# Fitting an antibody to the helices of a PhoU domain

The antibody Fv studied here covers a largely helical surface on a PhoU domain-containing protein from Streptococcus pneumoniae. Glutamates, lysines and arginines lie among small hydrophobic patches, so the binder meets acidic, basic and nonpolar groups close together.

Target sequence: MKELEEVYRQTSDFIKDALDSVENNDIEKARSLVERHEAINKIERVLRKTHIKRLNKGECSTQAGVNFIDIISHYTRVSDHAMNLAEKVFAEQI

Starting antibody: VH: QVQLQESGPGLVKPSETLSLTCSVSGGSISNHFWTWIRQPPGKGLEWVGYIHYRLLTRYNPSLKSRITISVAPSKNHFSLELTSMTAADTAVYYCARLIKGPYYDSDYWGQGTLVTVSS VL: DIVMTQSPVSLPVTPGEPASISCNSSQSLQLTSVVYLLDWYLQKPGQSPKLMIYLAFLDAFGVPDRFSGSGSGTDFTLKISRVEAEDVGVYYCMQSLQYPLTFGPGTRVDIK

Co-folded model of the target and the binder:
């Protein structure tokens, strides 16, 4: 629960900043998002791996475990799309 | 299967520029952190820098003014240039794709190439 | 720069016995409440480094389950539950919290 809220907040903040960089054609802001995107991906990796361990130990229901992993996968997909948009801003600048 | 291979001269004269190329096969050069790491003989590993597909570079501050890392997407290569070489720059140079994203749990390294700076 | 240290410098081991390697950083490697940006590499003789453990705790692809990582803050440990002959080489920790990325000086693991 708390872990998902942390990922949600960071993903939401990232998406806002990515869209802002596109809207304002802010090259330096768009560049700064590359490493931040990787940091978000690392958080999601840890949460996925640790949650699979909880599921294997029977510490949550199978349905709750699948739902948790599905939520993390959605955050990953959305943050990847936002990063792709931001990359257009600075990739065209050499 | 992604494979990386370094190429370039094994011997460089003092004050000259080292130019190395890393060829990437089995995968696209885009959307990853393409890294150079070096290891002086008998010593530890030192991160030189990386490039994220024409978008962002980071260089080790100890080498910053001498480094250029670039990518040639049409050839699926990335490159290192290190100017003003000295004996301290003698090392095995590795190119690598370090782990990235929530789904990747492996890294890839070239075999390494020894670069010697002649006295 | 974040300074990485390792102990011991050299670790002679007997096959079948456990082994433990320590890594210490000059500042916390914690990115979040659950994420530590510390990786472990093994460089076997004559080979390139290979990722063994990433994000302090996670086994890399193809790494046997006898390898495990633990730690928090500034102190991290790589453990081998039962050492095998193929485990010899130099183990490096690396931090990726700040640029430049920095490696520890290495721990040489050899058979007694």

Every structure and every effect on binding described here comes from computation, not from experiment. Residues are numbered sequentially along each chain, without a standard antibody scheme. Each variant is made from and compared with the running best, initially the starting antibody.

## 1. Heavy-chain I99K

Heavy-chain I99, in CDR-H3, only grazes target E38. What does a lysine do here?

The variant is predicted to bind far worse and is dropped. It cannot be placed reliably on the target, so its contacts are unknown. Lysine could in principle pair with glutamate, but the isoleucine may be needed to support the loop.

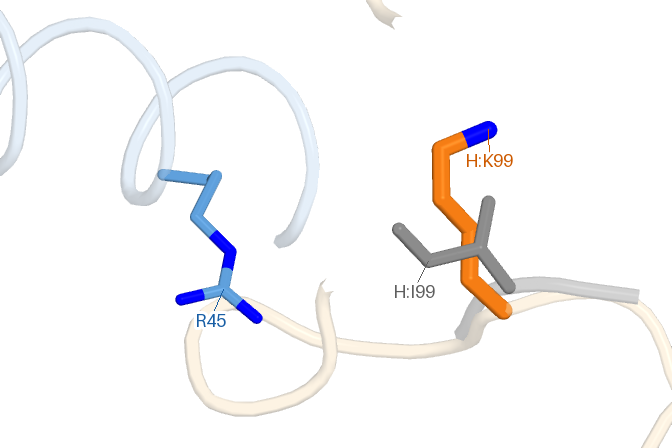
Heavy-chain I99K is shown with target R45, with the old side chain gray, the new one orange and the target blue. Each close-up shows one of several predicted models, with close polar atoms joined by dashes; a bond that most other predictions lack is treated as absent in the text.

## 2. Heavy-chain Y50K

In CDR-H2, heavy-chain Y50 hydrogen-bonds to target E35. How does lysine compare?

It makes a poorer predicted binder, so tyrosine stays. The modelled complex is too uncertain to inspect. Possibly the rigid ring positions its hydroxyl and supports neighbouring residues in a way a flexible lysine cannot.

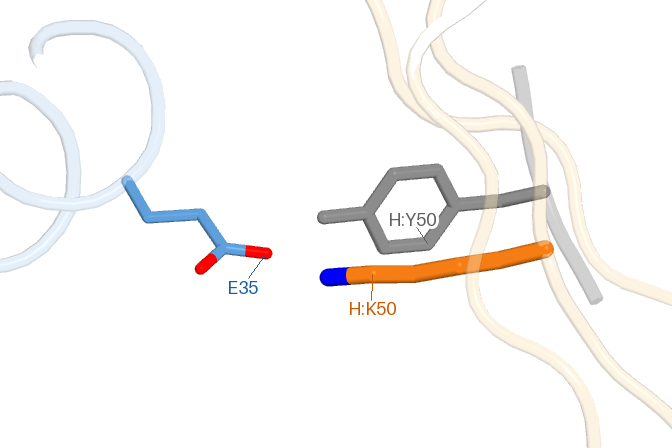
Heavy-chain Y50K is shown with target E35.

## 3. Heavy-chain G101R

The backbone of heavy-chain G101, in CDR-H3, hydrogen-bonds to target E38 and R45. What follows from adding an arginine side chain?

The antibody is predicted to bind worse, and the swap is discarded. No dependable binding arrangement emerges. Where the backbone itself meets the target, the loop may rely on glycine's small size or conformational freedom.

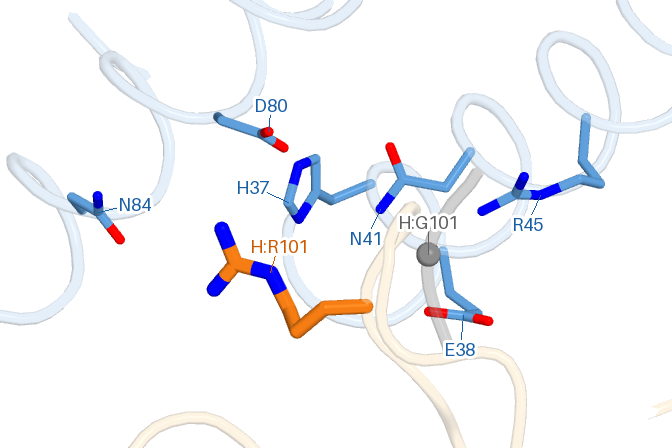
Heavy-chain G101R appears with target H37, E38, N41, R45, D80 and N84.

## 4. Heavy-chain L56W

Heavy-chain L56, in CDR-H2, rests against target V34 and E35. How does the larger tryptophan fare?

This variant is a poorer predicted binder, and leucine is retained. Its placement on the target is uncertain. The indole offers more nonpolar surface but may be too bulky for this spot.

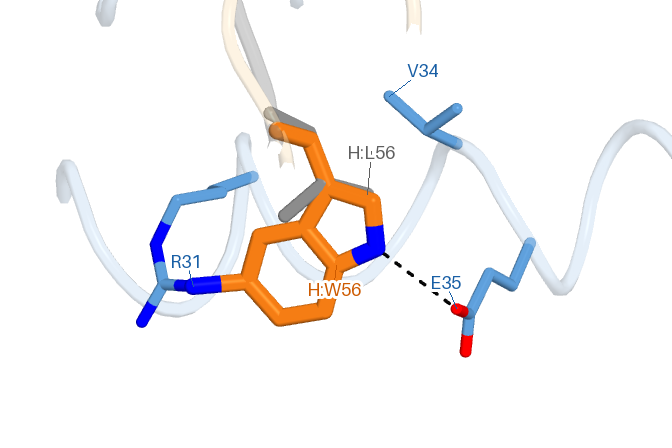
Heavy-chain L56W is drawn with target R31, V34 and E35.

## 5. Light-chain L55R

Light-chain L55, in CDR-L2, lies against target K42, R45 and V46. What happens with arginine in its place?

The variant is predicted to bind much worse and is set aside. No trustworthy contacts can be read, but chemistry suggests a reason. Leucine suits valine and the hydrocarbon stems of lysine and arginine, whereas the swap brings a positive charge to an already positive patch.

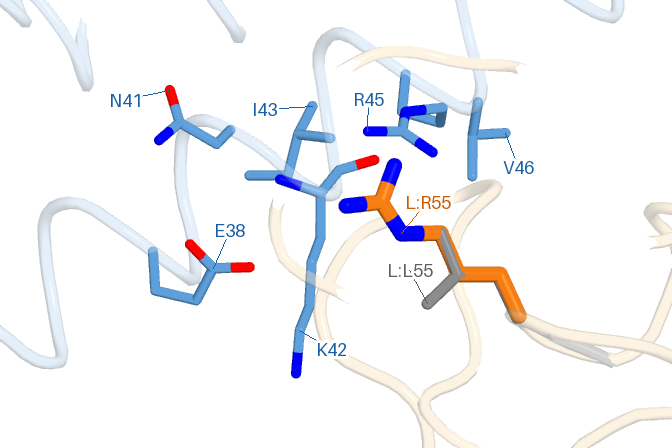
Light-chain L55R, overlaid on the earlier design's pose, is shown with target E38, N41, K42, I43, R45 and V46.

## 6. Light-chain V34F

Light-chain V34, in CDR-L1, just brushes target V46 and L47. What is the effect of phenylalanine?

The result is a far better predicted binder and becomes the running best. The ring contacts target E3, I43, V46 and L47. It probably fills a largely hydrophobic patch that valine is too short to cover, shielding more nonpolar surface from water.

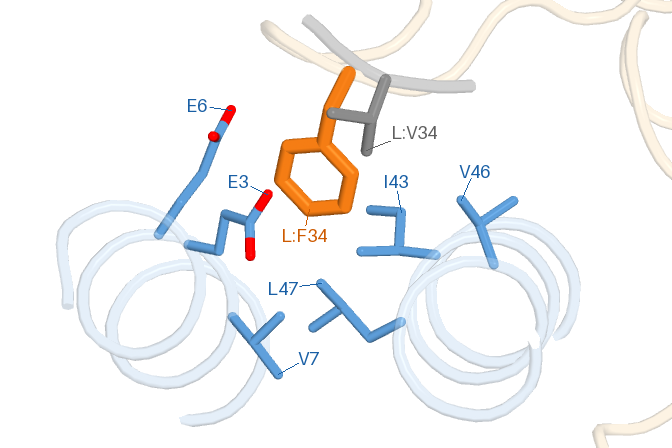
Light-chain V34F appears with target E3, E6, V7, I43, V46 and L47.

## 7. Light-chain L58F

In CDR-L2, light-chain L58 touches target V46 and K49. What does an aromatic ring do here?

Predicted binding is about the same, and the swap is not kept. Phenylalanine touches the same residues, suggesting that its extra bulk finds little to do. Elsewhere, heavy-chain L56 gains contact with target V34, and heavy-chain Y103 meets and hydrogen-bonds to target R48, without net benefit.

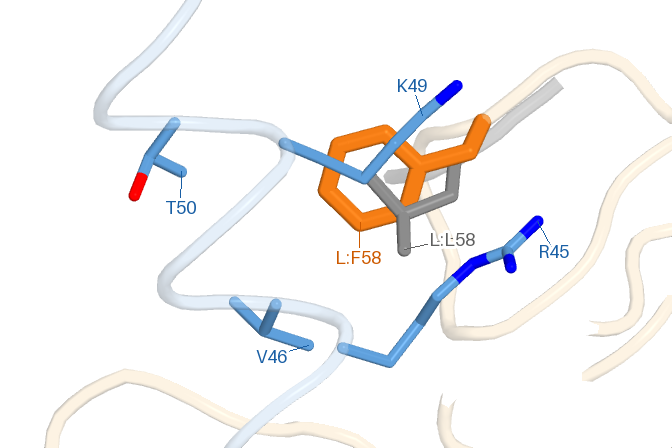
Light-chain L58F is shown with target R45, V46, K49 and T50.

## 8. Heavy-chain P102S

Heavy-chain P102, in CDR-H3, sits against target N41 and makes a backbone hydrogen bond to target R45. How does serine compare?

The variant is predicted to bind about equally well, so proline stays. Serine preserves both interactions, although heavy-chain K100 loses contact with target E38. Proline's ring seems unnecessary for holding this part of the loop against the target.

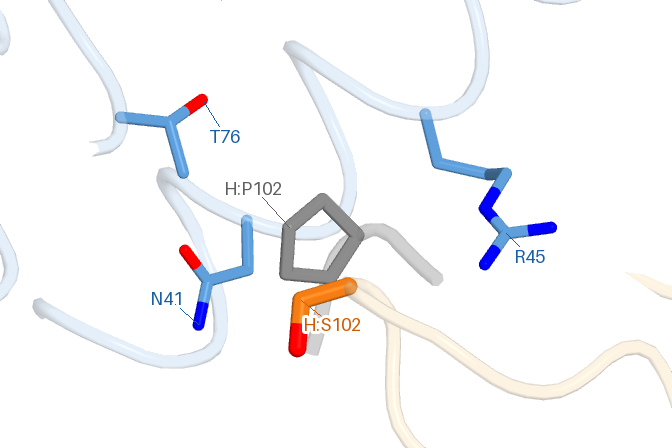
Heavy-chain P102S is drawn with target N41, R45 and T76.

## 9. Heavy-chain L55R

Heavy-chain L55, in CDR-H2, contacts target V34, E87 and F90 and makes a backbone hydrogen bond to target R31. What does arginine change?

This variant is predicted to bind better, and the swap joins light-chain V34F in the running best. Yet arginine only skims target A91. Heavy-chain L56 trades target E35 for V34, heavy-chain K100 loses target E38, and heavy-chain Y103 gains contact and a hydrogen bond with target R48.

These contacts do not readily explain the result, since the same gains accompany no improvement in variant 7. Longer-range attraction to the target's glutamates is one possibility.

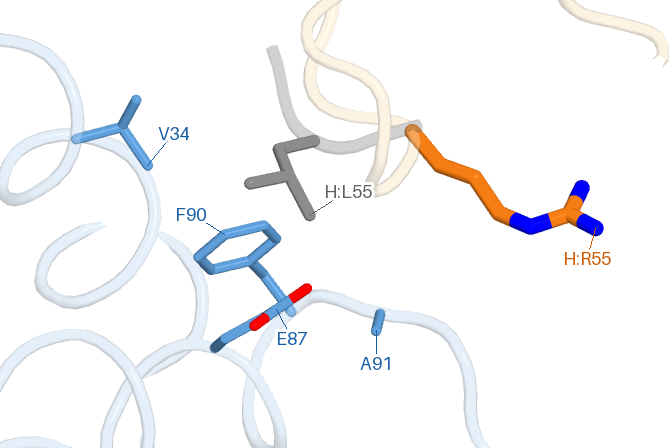
Heavy-chain L55R appears with target V34, E87, F90 and A91.

## 10. Heavy-chain R58N

Heavy-chain R58, in CDR-H2, lies against target E35 and forms a salt bridge with it. How does asparagine fare?

It gives a poorer predicted binder, and arginine remains. Asparagine hydrogen-bonds to target E35, but a short, neutral partner probably offers less than the charge pair does. A salt bridge gained between heavy-chain D105 and target K49 does not make up the difference.

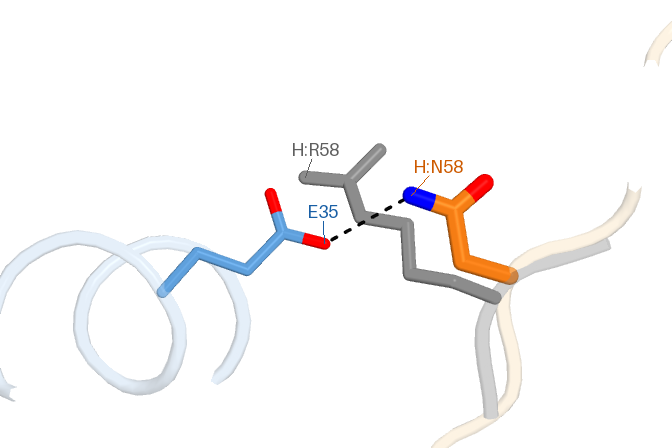
Heavy-chain R58N is shown with target E35.

## 11. Heavy-chain G101S

In the running best, heavy-chain G101 hydrogen-bonds through its backbone to target E38. What does a small serine side chain do?

The variant is predicted to bind worse and is dropped. Serine touches target N41, K42 and R45, and the backbone bond moves to N41. Heavy-chain R54 reaches target A91, and heavy-chain D105 forms salt bridges with target R45 and K49, but heavy-chain Y103 loses its hydrogen bond to target R48. Even a small side chain may shift the loop unfavorably, despite the added contacts.

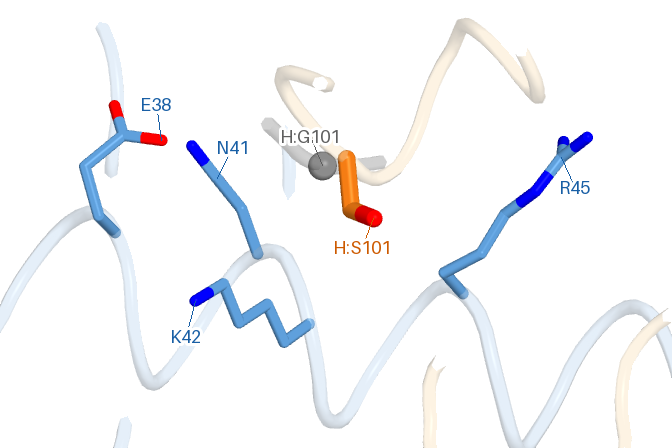
Heavy-chain G101S is drawn with target E38, N41, K42 and R45.

## 12. Light-chain L58F

With heavy-chain L55R present, light-chain L58 contacts only target K49. How does phenylalanine do in this setting?

Here it yields a poorer predicted binder, so leucine is kept. The ring touches target V46 and K49, while heavy-chain K100 gains contact with target E38 and light-chain Y54 with target R45. These gains leave the decline unexplained. Comparison with variant 7 suggests that a swap's effect can depend on the other chain.

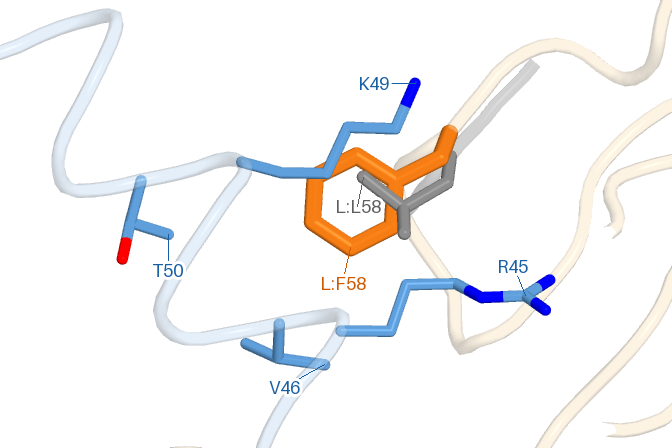
Light-chain L58F appears with target R45, V46, K49 and T50.

## 13. Heavy-chain G101D

Heavy-chain G101 still makes its backbone hydrogen bond to target E38. What happens with an acidic aspartate?

The antibody is predicted to bind far worse, and glycine stays. The backbone now bonds to target R45. Heavy-chain R54 and D105 gain the same contacts as in variant 11, while heavy-chain F33 loses target E38 and heavy-chain Y103 loses its hydrogen bond to target R48.

Basic, neutral and acidic replacements all do worse, which points to a need for glycine's size or flexibility. Repulsion from target E38 may add to aspartate's penalty.

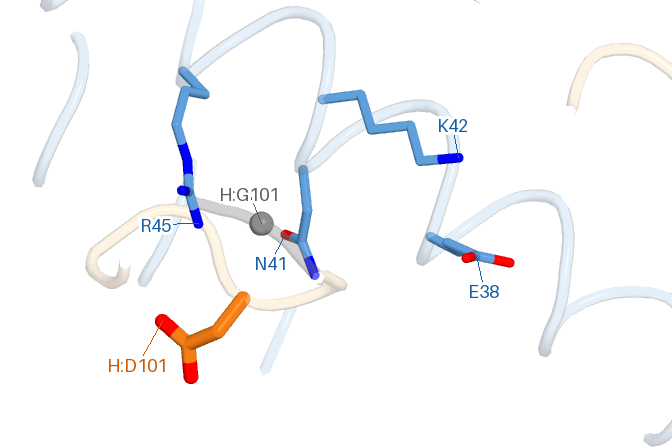
Heavy-chain G101D is shown with target E38, N41, K42 and R45.

## 14. Heavy-chain F33Q

Heavy-chain F33, in CDR-H1, presses against target V34 and E38. How does polar glutamine compare?

A much poorer predicted binder results, and the swap is rejected. Glutamine hydrogen-bonds to target E38 but loses V34. Heavy-chain K100 and D105 gain salt bridges to target E38 and R45 respectively, while heavy-chain Y103 loses its hydrogen bond to target R48. The new polar interactions, which compete with water, probably cannot replace the ring's close fit.

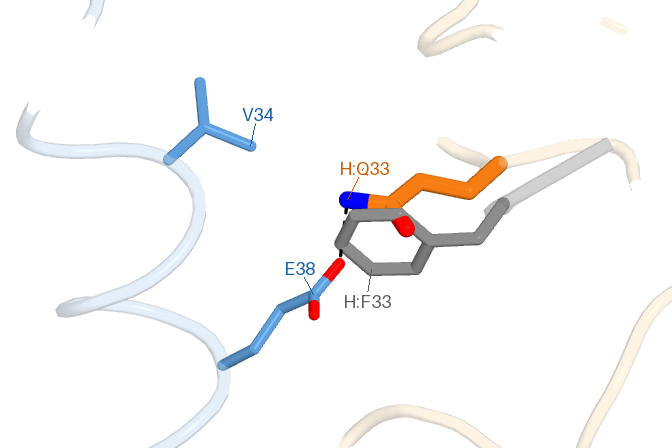
Heavy-chain F33Q is drawn with target V34 and E38.

## 15. Light-chain L55R

Light-chain L55 still rests against target K42, R45 and V46. What does arginine do alongside light-chain V34F + heavy-chain L55R?

Again the variant is predicted to bind far worse and is discarded. As in variant 5, no reliable complex emerges. The repeat supports the inference that this basic patch resists another positive charge.

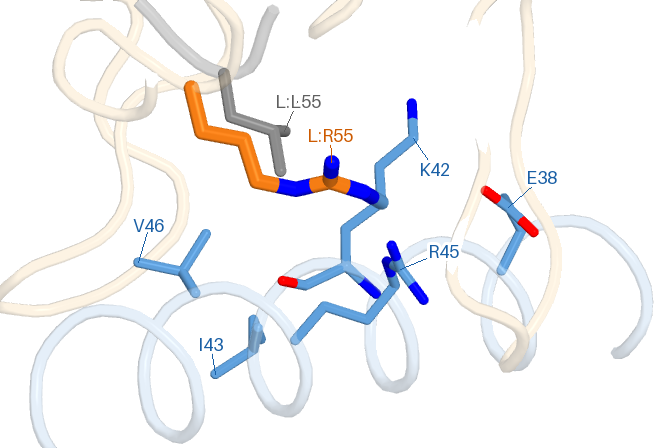
Light-chain L55R appears with target E38, K42, I43, R45 and V46.

## The overall best

The best design carries light-chain V34F + heavy-chain L55R. It is predicted to bind far better than the starting antibody, with moderate confidence in the modelled interface.

Its sequence: VH: QVQLQESGPGLVKPSETLSLTCSVSGGSISNHFWTWIRQPPGKGLEWVGYIHYRRLTRYNPSLKSRITISVAPSKNHFSLELTSMTAADTAVYYCARLIKGPYYDSDYWGQGTLVTVSS VL: DIVMTQSPVSLPVTPGEPASISCNSSQSLQLTSFVYLLDWYLQKPGQSPKLMIYLAFLDAFGVPDRFSGSGSGTDFTLKISRVEAEDVGVYYCMQSLQYPLTFGPGTRVDIK

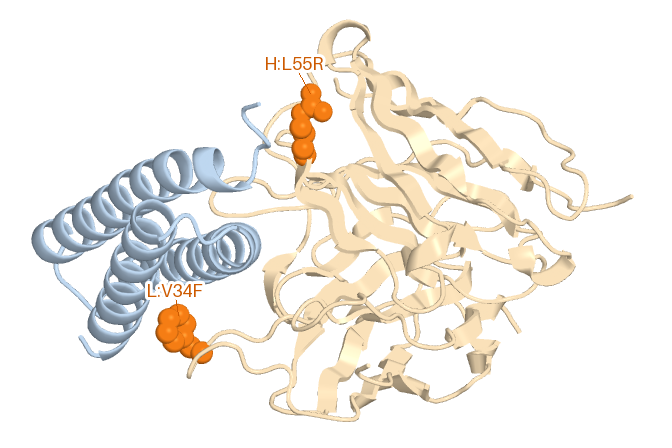
The whole complex shows the target in pale blue and the binder in pale orange, with light-chain V34F and heavy-chain L55R as orange spheres.

## What this target wants

The predictions favor hydrophobic cover for target I43, V46 and L47. Light-chain F34 supplies the largest gain there, flanked by light-chain L31 and V35. Light-chain L55 provides an uncharged, nonpolar partner for target K42, R45 and V46.

Around target V34, E35 and E38, they favor the aromatic ring of heavy-chain F33, the hydrogen bond of heavy-chain Y50, the moderate size of heavy-chain L56 and the salt bridge of heavy-chain R58. Arginine is preferred to leucine at heavy-chain position 55, for uncertain reasons. In CDR-H3, heavy-chain position 101 does best as glycine, while position 102 accepts proline or serine.

The predictions argue against arginine at light-chain position 55, lysine at heavy-chain positions 50 and 99, and a side chain at heavy-chain position 101. Larger rings bring no benefit at heavy-chain position 56 or light-chain position 58. Among the aromatic swaps tried, added bulk is favored only where a short side chain leaves a hydrophobic patch poorly covered.